The target is a DUF2188 domain-containing protein from Bradyrhizobium sediminis: MSIRRDTWYVAFRHPNGLPEAYARASRTFATELEAKQFAAERLVDGCDDVTAGTLNPHQPKRIIGSSQLPRWLGIDK

The starting antibody Fv has a heavy chain (HC) and a light chain (LC), each numbered sequentially: VH: EVQLVESGGGLVKPGGSLKLSCAASGFNFQIFYLSWVRQTPEKRLEWVAMIKPSKNSTYYPDSVKGRFTISRDNAKNTLYLQMSSLRSEDTAMYYCARIDGYGALAYWGQGTLVTVSS VL: DIQMTQSPASQSASLGESVTITCLASQTIGNRLAWYQQKPGKSPQLLIYAASNLADGVPSRFSGSGSGTKFSFKISSLQAEDFVSYYCQQSYQLPYTFGGGTKLEIK

Predicted starting complex, target first:
């Protein structure tokens, strides 16, 4: 039995995903680095609407929208 | 500034081995897919290896599978290509590259030349 | 494997003219197509990604279009530095594959 506390999420839309509400997916991670790695991989795969943010009890609270994602990943200045 | 600098190329006989290195700087190395791409004397571009950031999964075309191994050292910001059982058709300029969104190769190094000849 | 058929293999043009280069994919690749410029003695440089998006710092005289299997790359108002080689690349599936290249020569 392991205790895991994920404090980051990445949400995205599959490039061949289902229409409407079931097209979106998400994963959670214990660290920002893991979230960044996953988000960057989704961009390579061509996923749409890739976003990230924090989950309780992580502080400070962060929400990274898709337009801000390149800057958060260090791709775009 | 993003920089990728390859090294380790040279002259090697068929059947021989060679290990290429790519020193990276100016970006968060550990979050990106990285790749090796080669350019033959005929100027044809061929993708030869790719490595994921999160799971270190590796991918190869059939032409090099089983002979080439891509690896990375995140502590040293360095990408490697171990080549073995080299053939004359492996003669090429070898570039390392960072894979960005939509699988585009956004940054390339200057290349290192590998010549496989008797 | 997805074959990328790039045409023409070479093209002559004059300064200020426009040229169009074509890549055909052997199957649909959506918009997973990039265009590269390669100057003699240098590595390729990304010009266009996802079929139509200009990479940072690329002049607006370069453009790309298409989806599915047929893609076009256009240079408007050719400058002297544009007479070099160009390649397309698909990233829809592994192995990633490149077109055979187009050498643009000054007439």
């Amino acid at each position: 039995m392991s205790i895991r506390r994920d404090t980051w999420y990445v949400a995205f839309r599959h490039p061949n995903g289902l229409p409407e509400a079931y097209a979106r997916a998400s994963r959670t991670f214990a660290t920002e680095l893991e979230a960044k790695q996953f988000a960057a991989e989704r961009l390579v795969d061509g996923c749409d609407d890739v976003t990230a943010g924090t989950l309780n009890p992580h502080q400070p609270k962060r929400i990274i929208g898709s337009s801000q994602l390149p800057r958060w990943l260090g791709i775009d200045k | 500034e993003v920089q990728l600098v390859e090294s380790g190329g040279g002259l090697v006989k068929p059947g021989g081995s060679l290990k290429l290195s790519c020193a990276a700087s100016g970006f968060n190395f550990q979050i990106f897919y990285l790749s090796w791409v080669r350019q033959t004397p005929e100027k044809r571009l061929e993708w030869v290896a790719m490595i994921k950031p999160s799971k270190n999964s590796t991918y190869y075309p059939d032409s090099v599978k089983g002979r080439f191994t891509i690896s990375r050292d995140n502590a040293k910001n360095t990408l490697y290509l171990q080549m073995s059982s080299l053939r004359s058709e492996d003669t090429a300029m070898y570039y390392c590259a960072r894979i960005d969104g939509y699988g585009a190769l956004a940054y390339w190094g200057q290349g290192t030349l590998v010549t496989v000849s008797s | 494997d997805i074959q990328m058929t790039q045409s023409p293999a070479s093209q002559s043009a004059s300064l200020g003219e426009s040229v169009t280069i074509t890549c055909l994919a052997s199957q649909t690749i959506g918009n997973r197509l990039a265009w590269y410029q390669q100057k003699p003695g240098k590595s390729p440089q990304l010009l266009i990604y996802a079929a139509s998006n200009l990479a940072d710092g690329v002049p607006s005289r370069f453009s790309g279009s298409g989806s599915g299997t047929k893609f076009s790359f256009k240079i408007s108002s050719l400058q002297a530095e544009d007479f070099v080689s160009y390649y397309c690349q698909q990233s829809y599936q592994l192995p990633y594959t490149f077109g055979g290249g187009t050498k643009l020569e000054i007439k």

All structures and outcomes here are computed, not measured by experiment.

What does the swap HC S54G in CDR-H2 do? It is predicted to weaken binding. The serine lies against target Q37 and makes hydrogen bonds to target E41, one through its backbone. Glycine loses both bonds and only grazes Q37. HC P53 picks up contact with Q37, but apparently not enough to compensate. The starting design remains the reference, the best so far.

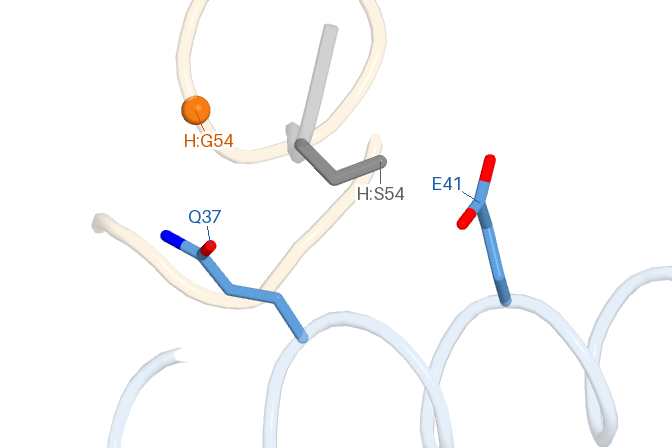
HC S54G beside target Q37 and E41, with the old side chain in gray, the new in orange and target residues in blue. Dashes in these pictures mark polar contacts in a single prediction; the description keeps to bonds found in a majority of the models.

How does a variant with HC R98I in CDR-H3 and LC R32N in CDR-L1 fare? Predicted affinity is far lower, and the complex can no longer be modelled reliably. In the reference, HC R98 just brushes target I75, while LC R32 rests on target G46 and hydrogen-bonds to the backbone of D45 and G46. Asparagine may be too short for that role, but the two swaps cannot be judged separately.

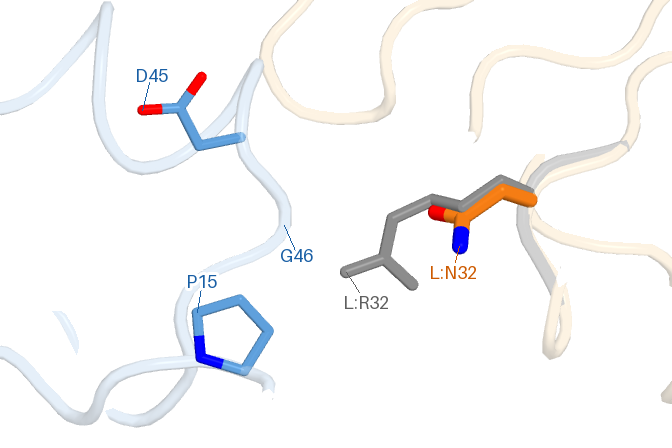
LC R32N, laid onto the reference pose, with target P15, D45 and G46.

What follows from pairing HC Y33H in CDR-H1 with HC G101Y in CDR-H3? The result is a large predicted gain, and this variant becomes the reference. Histidine keeps the old tyrosine's contacts with target E41 and V44. At HC 101, where glycine hardly reaches target L43 and V44, the new ring settles against L43 and I75, a natural match for these nonpolar residues.

The surroundings shift too. HC K52 forms a salt bridge with target E41 as HC P53 and S54 let go of it, and HC Y102 and G103 gain backbone hydrogen bonds to the backbone of target V44. Both swaps may contribute.

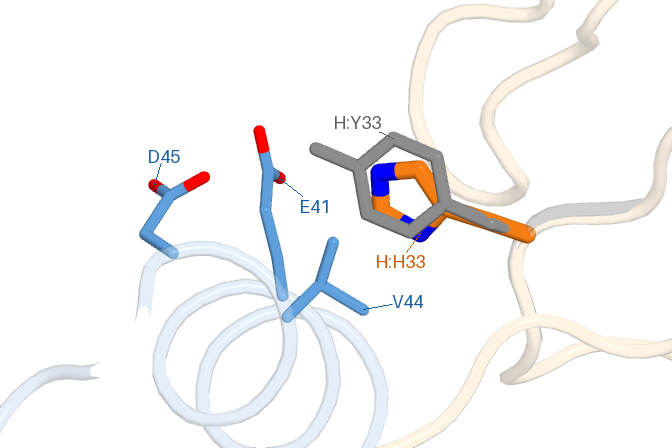
HC Y33H with target E41, V44 and D45.

Does HC D100Y in CDR-H3 make a difference? Predicted binding is essentially unchanged. The aspartate makes only glancing contact with target L43, V44 and I75, whereas tyrosine leans on I75. There seems to be room for a ring, but no net benefit, and D100 stays.

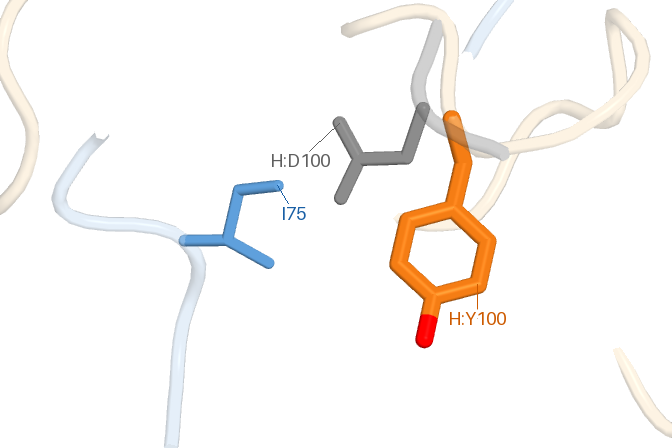
HC D100Y with target I75.

What about HC S54K? Predicted affinity stays about level, so the swap is not kept. In this reference the serine has already lost its bonds to target E41 and only skims Q37. Lysine does the same, forming no salt bridge despite the acid nearby.

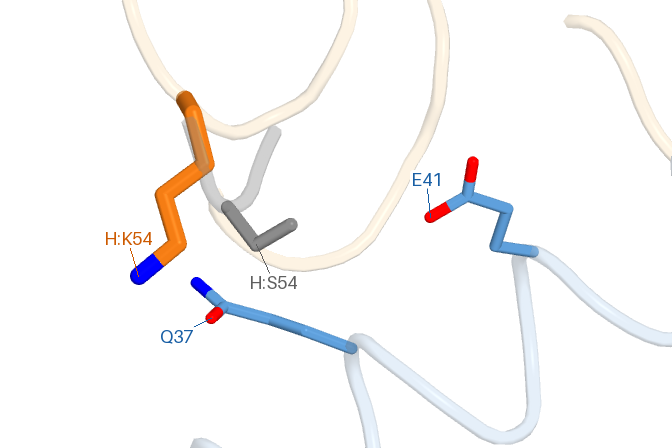
HC S54K with target Q37 and E41.

How does LC R32L turn out? It is computed to be unfavorable. Arginine donates a hydrogen bond to the backbone of target D45, which a leucine side chain cannot do, and leucine finds no lasting contact. The backbone bond between HC Y102 and target V44 also disappears, suggesting that the arginine helps hold this stretch of the target against CDR-H3.

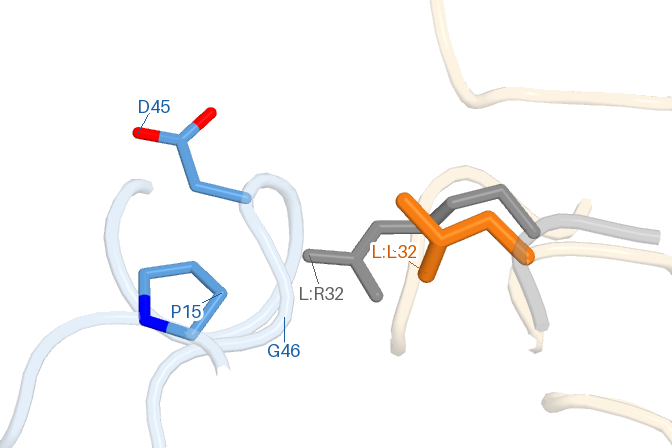
LC R32L with target P15, D45 and G46.

What happens with HC D100R? Predicted binding is sharply reduced. Arginine reaches the backbone of target D76 with a hydrogen bond, and LC D56 trades its closeness to that like-charged residue for contact with target K77. These changes look helpful and do not explain the result.

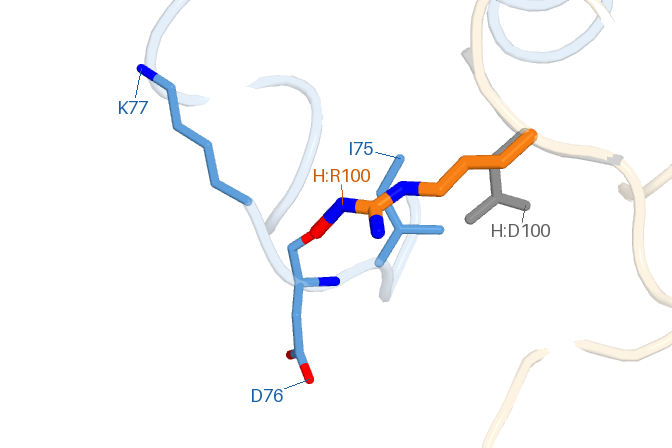
HC D100R with target I75, D76 and K77.

What is the effect of HC F32W in CDR-H1? Predicted affinity is lower. Tryptophan retains phenylalanine's contact with target I75 and adds A40, and LC D56 is no longer close to target D76. However, HC H33 loses its hold on target V44, so the larger ring may gain its contact by displacing a neighbor.

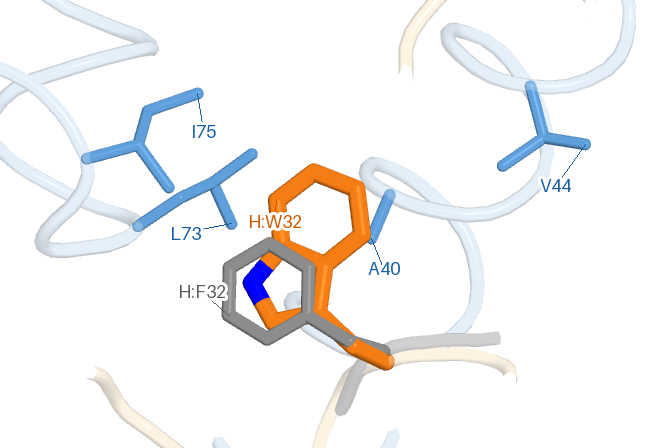
HC F32W with target A40, V44, L73 and I75.

Where does LC D56Y in CDR-L2 leave the design? Predicted binding is about the same, and the reference stands. The swap removes a negative charge near target D76, leaving a tyrosine that only grazes target K77. Any repulsion between the two aspartates appears to cost little.

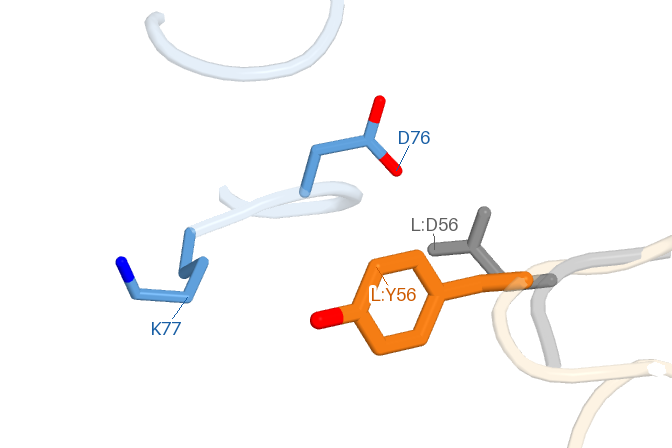
LC D56Y with target D76 and K77.

What comes of HC Y101D? There is a large predicted loss, with no dependable model of the complex. The tyrosine covers target L43 and I75. A short, charged side chain probably suits that greasy patch poorly, since it offers little nonpolar surface and is costly to remove from water.

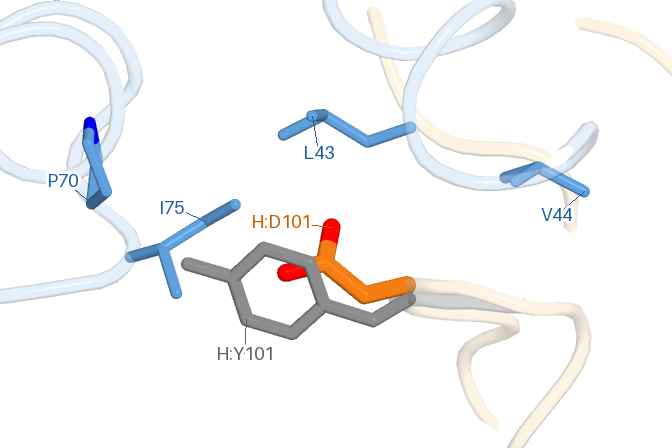
HC Y101D, laid onto the reference pose, with target L43, V44, P70 and I75.

How does HC I31P in CDR-H1 compare? It is computed to be strongly unfavorable, and the binder's placement becomes uncertain. Isoleucine nestles among target K36, Q37 and L73. Proline has less reach, lacks a backbone NH and restricts the loop's shape, any of which could disrupt this fit.

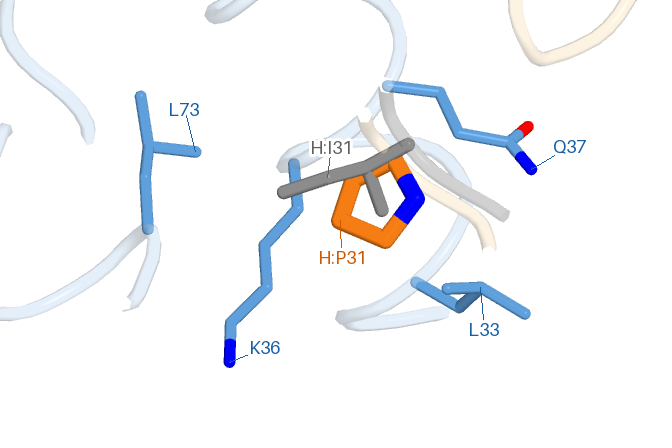
HC I31P with target L33, K36, Q37 and L73.

What do HC Y101F and HC Y102L do together? The pair is predicted to weaken binding. Phenylalanine still covers target L43 and I75. Leucine keeps the contact with target G46 and the backbone bond to L43, but drops the one to V44. That missing bond is a plausible cause, though loss of the hydroxyl at HC 101 could also matter.

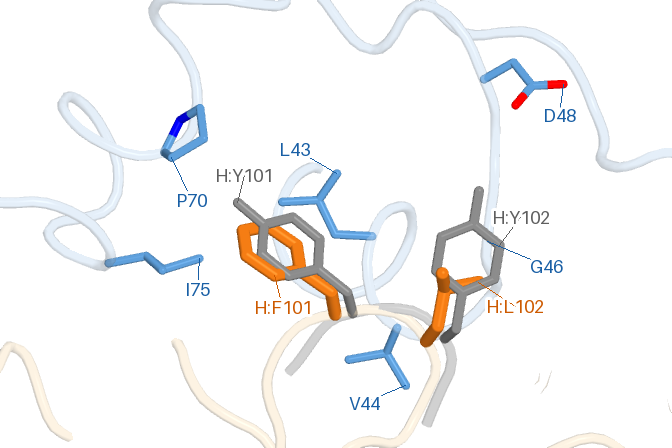
HC Y101F and Y102L with target L43, V44, G46, D48, P70 and I75.

What does HC S54V bring? Predicted affinity is higher, and the variant becomes the reference. Valine sits snugly against target Q37, which serine only skims. Taken with the glycine and lysine variants, this suggests that a compact, branched side chain makes the best use of the glutamine's surface.

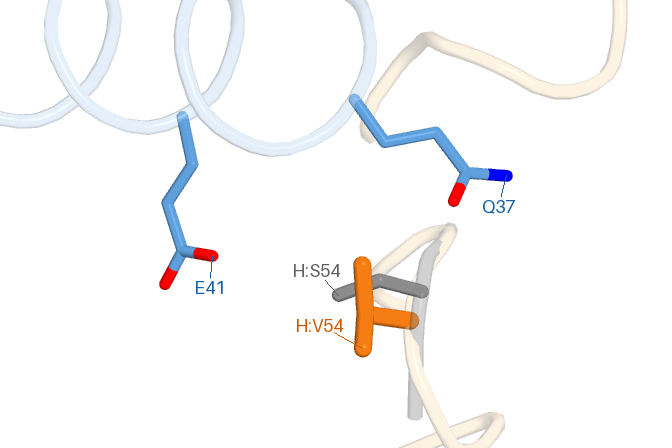
HC S54V with target Q37 and E41.

Does HC Y102M shift the balance? Predicted binding is roughly unchanged, so tyrosine stays. Methionine preserves the backbone bonds to target L43 and V44 and the contact with G46, although HC G103 loses its bond to V44. This position seems to work largely through its main chain, with no strict need for a ring.

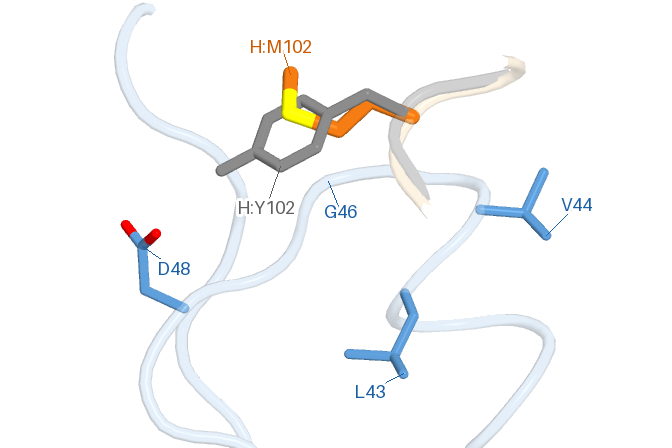
HC Y102M with target L43, V44, G46 and D48.

What is the outcome of HC D100N? Predicted affinity is much lower. In the current reference, D100 contacts target I75 and shares a backbone hydrogen bond with V44, while asparagine scarcely meets V44. HC Y102 loses both backbone bonds to target L43 and V44. HC K52 moves its salt bridge from target E41 to D45, and HC P53 and V54 engage E41.

The small swap seems to upset the alignment of CDR-H3. Loss of charge alone is an incomplete explanation, because neutral tyrosine is tolerated here in an earlier reference.

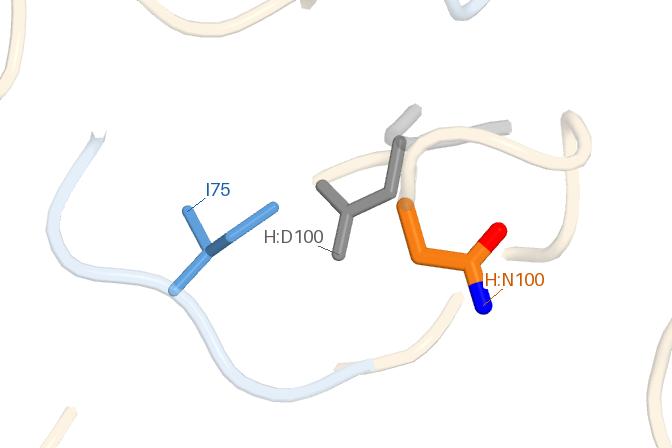
HC D100N with target I75.

How does HC G103M in CDR-H3 perform? Predicted binding is improved, and the swap is carried forward. Methionine keeps glycine's backbone bond to target V44 and adds a flexible, nonpolar side chain against that valine. HC Y102 also gains a hydrogen bond to the backbone of target G46. The benefit probably comes from adding contact while preserving the backbone pairing.

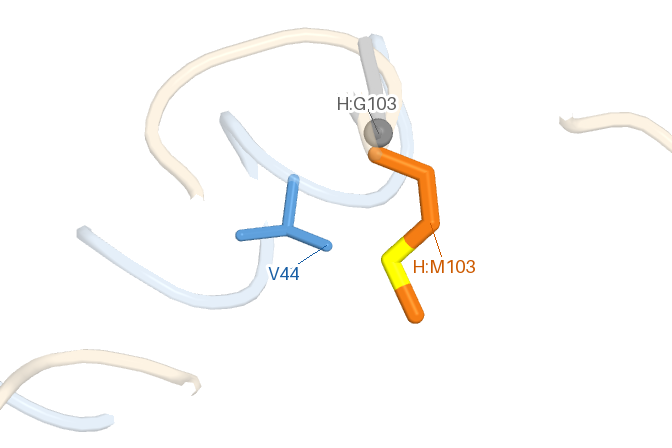
HC G103M with target V44.

What does HC Y101I change? It gives a predicted loss. Isoleucine still meets target L43 but no longer I75, and HC D100 loses its backbone bond to target V44. Being nonpolar is apparently not enough: the position seems to need a ring's breadth to span both residues.

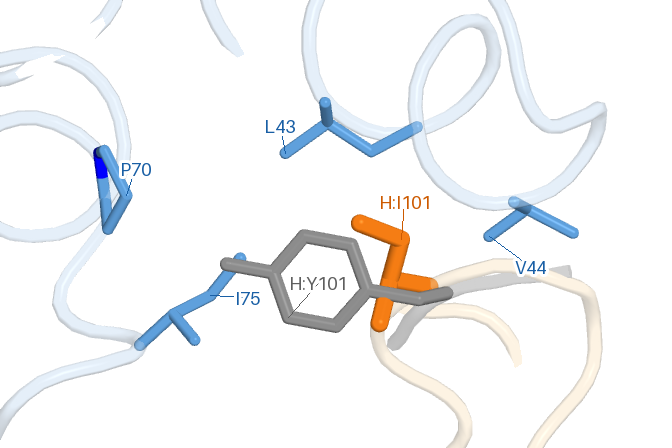
HC Y101I with target L43, V44, P70 and I75.

The best design overall carries HC Y33H, S54V, G101Y and G103M, with a confidently modelled interface and a large predicted gain over the start: VH: EVQLVESGGGLVKPGGSLKLSCAASGFNFQIFHLSWVRQTPEKRLEWVAMIKPVKNSTYYPDSVKGRFTISRDNAKNTLYLQMSSLRSEDTAMYYCARIDYYMALAYWGQGTLVTVSS VL: DIQMTQSPASQSASLGESVTITCLASQTIGNRLAWYQQKPGKSPQLLIYAASNLADGVPSRFSGSGSGTKFSFKISSLQAEDFVSYYCQQSYQLPYTFGGGTKLEIK

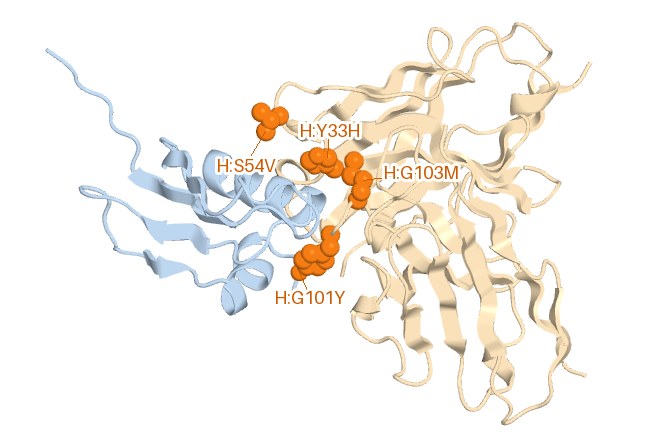
The final complex, with the target in pale blue, the binder in pale orange and side chains that differ from the start as orange spheres.

What does this target want from a binder? The predictions favor a CDR-H3 that pairs its backbone with target L43 and V44, through HC 100, 102 and 103, and covers the nonpolar surface nearby. That means tyrosine at HC 101 across target L43 and I75, and methionine at HC 103 joining HC H33 and I99 on target V44. Aspartate or tyrosine suits HC 100, and tyrosine or methionine suits HC 102.

Around this core, the predictions favor fitted nonpolar side chains: HC I31 among target K36, Q37 and L73, HC F32 on target I75, and HC V54 on target Q37. The modelled polar anchors are HC Q30 to target Q37, HC K52 to target E41, and LC R32 to the backbone of target D45.

They argue against aspartate or isoleucine at HC 101, arginine or asparagine at HC 100, proline at HC 31, tryptophan at HC 32, glycine at HC 54 and leucine at LC 32. An added contact or a relieved charge clash is not enough by itself, and the predicted gains all leave the existing hold on target V44 intact.